User: The target is the pEK499-p136 HEPN domain-containing protein from Nitrososphaerota.

Target sequence: MNKIDLEFKIKMARKFLDKIPEGTPKNHAQQMRLEENASVFLFFASSVIEIVKRHINDTFEIFDKKNVFYMHGLRKNLANSGIQKKTKNTITNYFSVPQRIGTTTNVNKSSLWRLQALRNQAMHGNIIQVSNGTLLFPYTIHDEGNYRFVQKSKNPQKYFGQIFDDLAEFTEKILQICQTQAQAKSN

Starting minibinder: SPLSPAEAAEEEARSQNRVLAQMREHLDFLERRVAADGGRSPRRRSAARSFRRAFERVEGTFARERAQ

All structures and binding outcomes here are computer predictions, not measurements.

What does replacing the binder's Phe29 with Tyr do?

Model: It is predicted to be tolerated. Either ring rests against the target's Met123, and the added hydroxyl finds no partner. The starting design remains the incumbent.

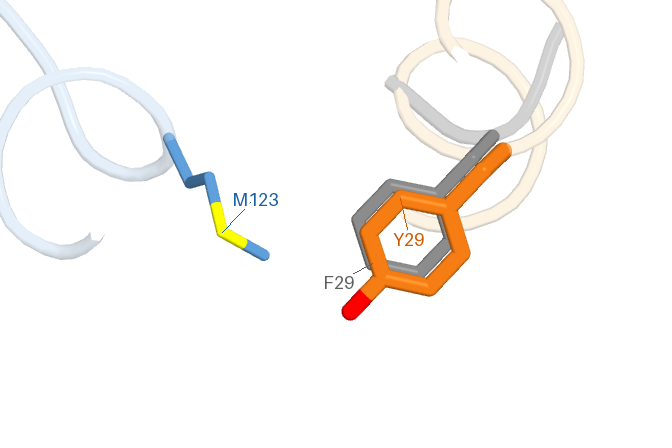
Phe29 to Tyr beside target Met123, with the old side chain gray, the new one orange and target residues blue. The close-ups each come from a single predicted structure, whose polar contacts are dashed; the text counts only contacts that most of the models share.

User: What about Leu30 to Ile with Arg33 to Val?

Model: Predicted binding is essentially unchanged, so neither is kept. Position 30 loses a faint contact with target Met123, and position 33 its hydrogen bond to target His124. A new bond from binder Arg43 to target Asn126 may compensate.

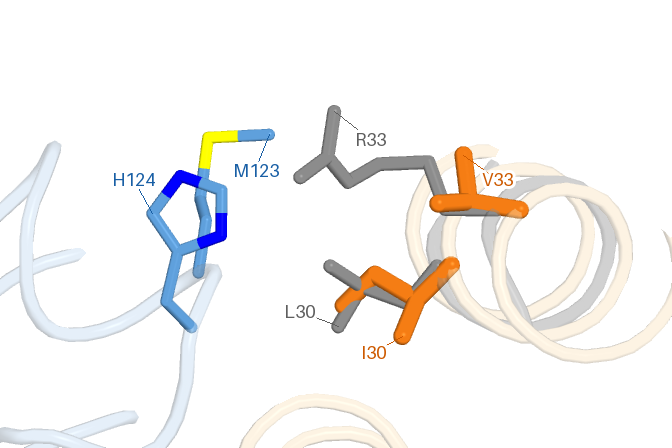
Leu30 to Ile and Arg33 to Val, with target Met123 and His124.

User: And Ser15 to Glu with Gln22 to Phe?

Model: The modelled interface deteriorates, and the incumbent stays. Glu15 trades serine's contact with target Phe8 for salt bridges to target Lys11 and Lys15. Phe22 gives up a hydrogen bond to target Lys9 and lies against that residue, Phe8 and Phe43. The binder shifts, losing contacts that include its Glu12 salt bridge to target Lys11.

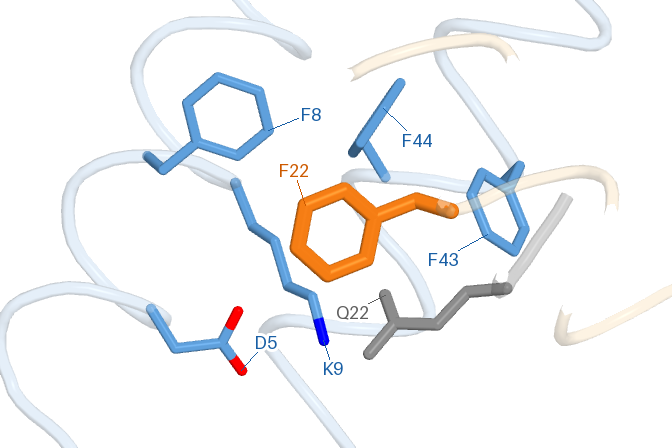
Gln22 to Phe, with target Phe8, Lys9 and Phe43.

User: What does Gln22 to Phe do alone?

Model: Predicted binding is sharply reduced, and the mutant is dropped. The ring meets target Lys9, Phe43 and Ser47 but cannot form glutamine's hydrogen bond. This partly polar site seems ill suited to a bulky aromatic, and Glu15 may have softened the damage in the previous mutant.

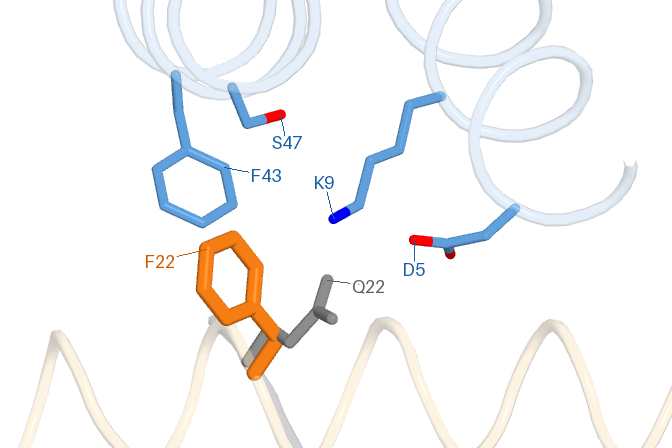
Gln22 to Phe, with target Lys9, Phe43 and Ser47.

User: How does Ser15 to Pro with Arg43 to Tyr fare?

Model: It is expected to be a much weaker binder and is discarded. Pro15 only grazes target Ile4 and Phe8, while binder Glu11 and Glu12 lose their hold on target Ile4 and Lys11. Position 43 remains peripheral, near target Gly125. Proline plausibly distorts the first helix, though its effect is not isolated.

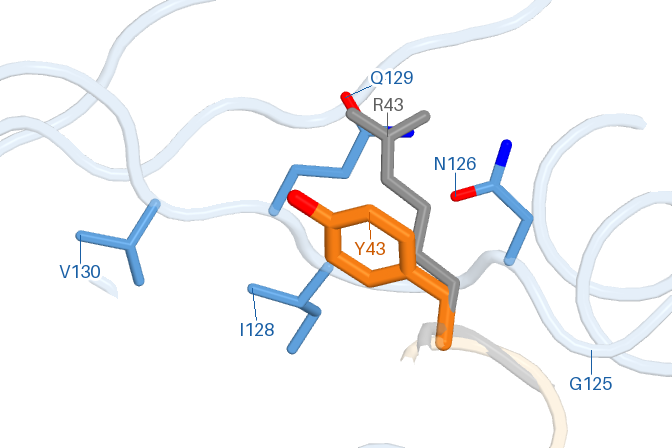
Arg43 to Tyr near target Gly125 and Asn126, with the old binder overlaid on the new pose.

User: Suppose Gln22 goes to Lys and Phe62 to Val?

Model: The pair is predicted to be tolerated, without displacing the incumbent. The hydrogen bond to target Lys9 and the contact with target Met12 vanish, while binder Glu11 and Ser15 gain bonds to target Asn2 and Asp5. Phe22's penalty therefore probably involves more than a missing hydrogen bond.

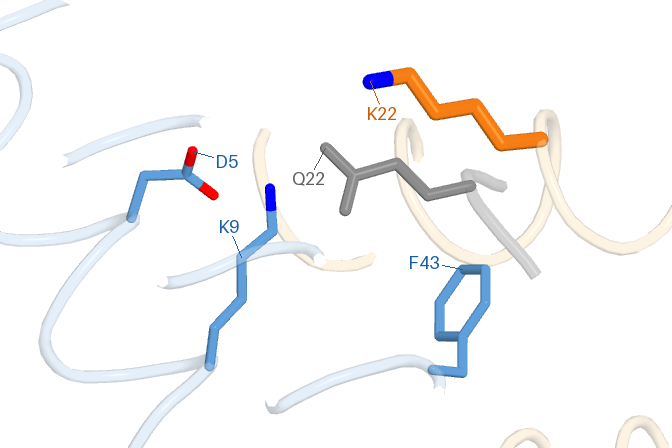
Gln22 to Lys, with target Asp5, Lys9 and Phe43.

User: What of Val19 to Ala with Arg57 to Ser?

Model: The modelled interface improves, making this mutant the incumbent. Ala19, in the first helix, still touches target Phe44 but leaves Phe8. In the second helix, Ser57 forfeits a salt bridge to target Glu36 but ends a like-charge encounter with target Arg33. Binder His26 and Arg53 gain contacts with target Met123 and Met32, respectively. Less repulsion or a closer fit could explain the gain, but neither replacement is tested alone.

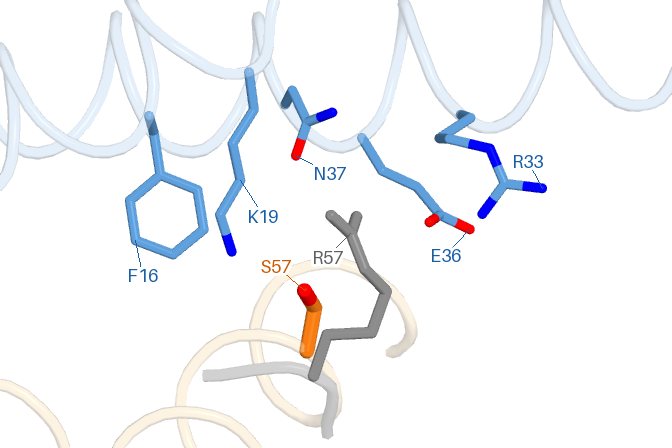
Arg57 to Ser, with target Phe16, Arg33 and Glu36.

User: And Glu12 to Gln with Glu65 to Lys?

Model: That is predicted to be severely damaging, so both glutamates stay. Gln12 loses the salt bridge to target Lys11 and the contact with Phe8, while Lys65 loses the bridge to target Lys15. These neighbouring target lysines appear to favor acidic partners, though the two losses cannot be weighed separately.

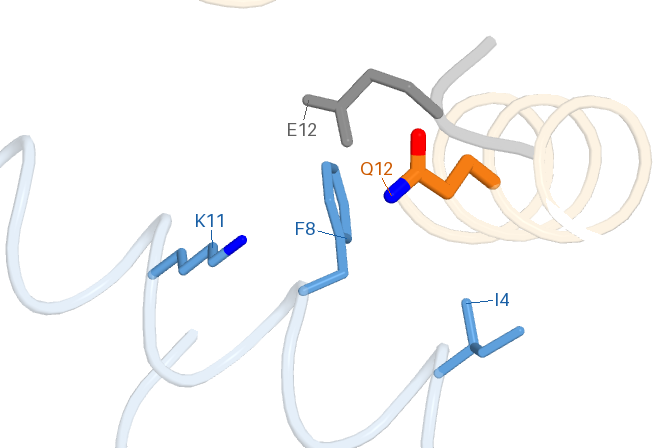
Glu12 to Gln, with target Ile4, Phe8 and Lys11.

User: What happens with Ser4 to Thr and Ser15 to Leu?

Model: Predicted binding is improved, and both enter the incumbent. Leu15 covers target Ile4 as well as Phe8, and binder Thr61 gains a hydrogen bond to target Lys19. Position 4 sits in a loop away from the target, so leucine, nonpolar and comfortable in a helix, is the likelier contributor.

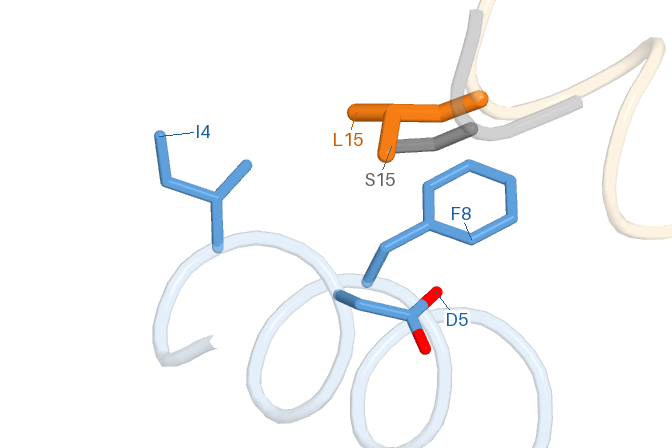
Ser15 to Leu, with target Ile4, Asp5 and Phe8.

User: How about Leu15 to Val with Arg18 to His?

Model: The modelled interface deteriorates greatly, and neither is retained. The shorter Val15 touches target Asp5 and Phe8 but no longer reaches Ile4. His18 loses arginine's salt bridge to target Asp5 and merely brushes Lys9. Either loss could be responsible.

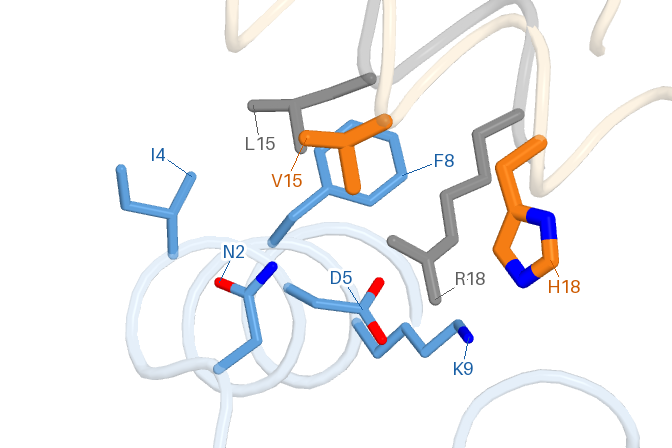
Leu15 to Val and Arg18 to His, with target Ile4, Asp5, Phe8 and Lys9.

User: What does Ala47 to Ser do?

Model: It is predicted to be neutral, so alanine stays. Serine exchanges contacts with target Met123 and His124 for a hydrogen bond to the backbone of target Ala122, apparently an even trade.

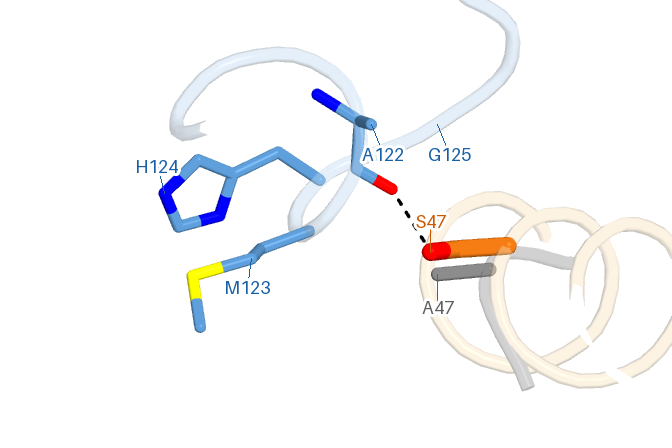
Ala47 to Ser, with target Ala122, Met123 and His124.

User: And Ser50 to Val?

Model: This is predicted to be advantageous and joins the incumbent. Serine, in the second helix, hardly reaches target Asn126, whereas valine nestles against target Glu35. Its methyl groups probably cover the nonpolar stem of that glutamate, so even a charged residue can offer a packing surface.

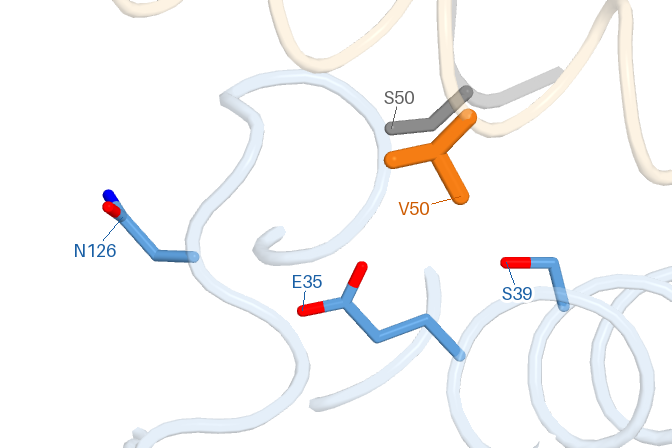
Ser50 to Val, with target Glu35, Ser39 and Asn126.

User: What about Ser46 to Arg with Gly60 to Arg?

Model: Predicted binding is about the same, and the incumbent stands. Where serine skims target Gly125, Arg46 bonds to its backbone and forms a salt bridge with target Glu35. Position 60 has no lasting target contact either way. The new contacts do not explain the flat result.

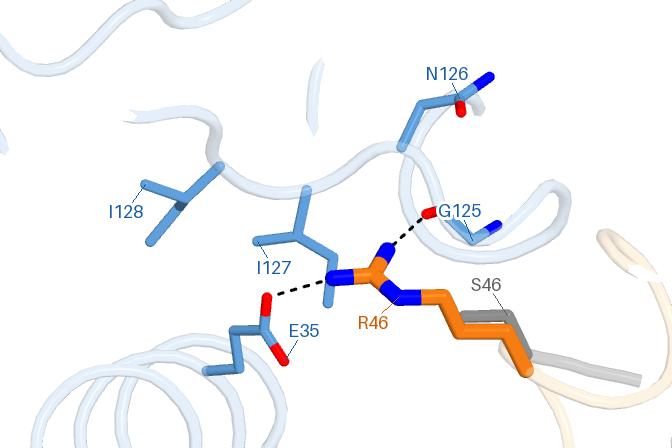
Ser46 to Arg, with target Glu35, Gly125 and Asn126.

User: And Ser46 to Arg with Phe55 to Tyr?

Model: The modelled interface holds level, so neither is adopted. Arg46 makes the same bonds, position 55 stays clear of the target, and binder Leu30 loses touch with target Met123. Exposure to water may leave Arg46's bonds worth little.

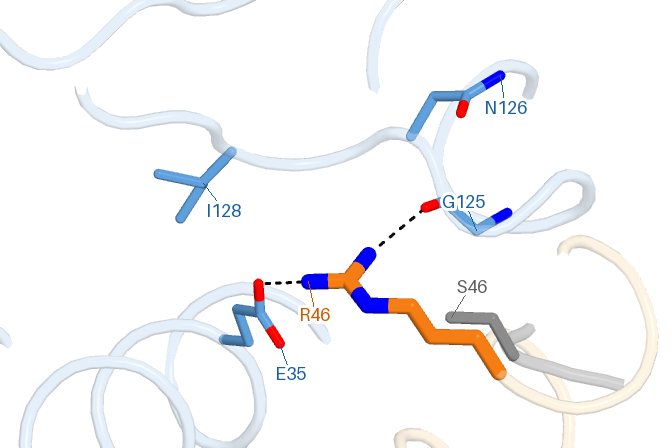
Ser46 to Arg, with target Glu35, Gly125 and Ile128.

User: How does Phe29 to Met with Arg43 to Gln fare?

Model: It is predicted to be tolerated, leaving the incumbent in place. Met29 preserves the nonpolar contact with target Met123. Gln43, like arginine, only skirts the target's His124 to Asn126 stretch, and binder Thr61 loses contact with target Phe16.

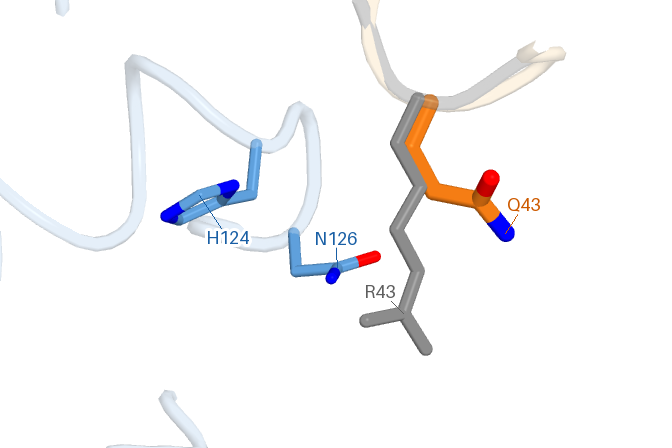
Arg43 to Gln, with target His124 and Asn126.

User: Which design is best overall?

Model: The one carrying Ser4 to Thr, Ser15 to Leu, Val19 to Ala, Ser50 to Val and Arg57 to Ser. It is expected to be a much stronger binder than the start.

Final sequence: SPLTPAEAAEEEARLQNRALAQMREHLDFLERRVAADGGRSPRRRSAARVFRRAFESVEGTFARERAQ

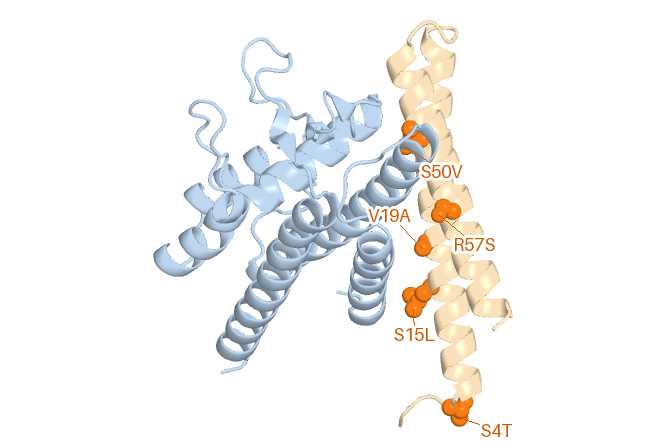
The final complex, with the target pale blue, the binder pale orange and side chains that differ from the start as orange spheres.

User: What does this target want from a binder?

Model: The predictions favor nonpolar coverage along both binder helices: Leu15 on target Ile4 and Phe8, a small Ala19 on target Phe44, and Val50 on target Glu35. Binder Met23, Phe51 and Val58, never varied, cover the target's central Phe16, Val40, Phe43 and Phe44. Binder position 29 accepts Phe, Tyr or Met against target Met123.

Around this core, they favor acidic binder residues at 12 and 65 facing target Lys11 and Lys15, arginine at 18 near target Asp5, a flexible polar residue at 22, and a small neutral one at 57 near target Arg33. Extra bonds from positions 46 and 47 bring no predicted gain.

The clearest thing to avoid is phenylalanine at 22. Proline or valine at 15, and removing the charges at 12, 18 or 65, also look risky, though that evidence comes only from paired replacements.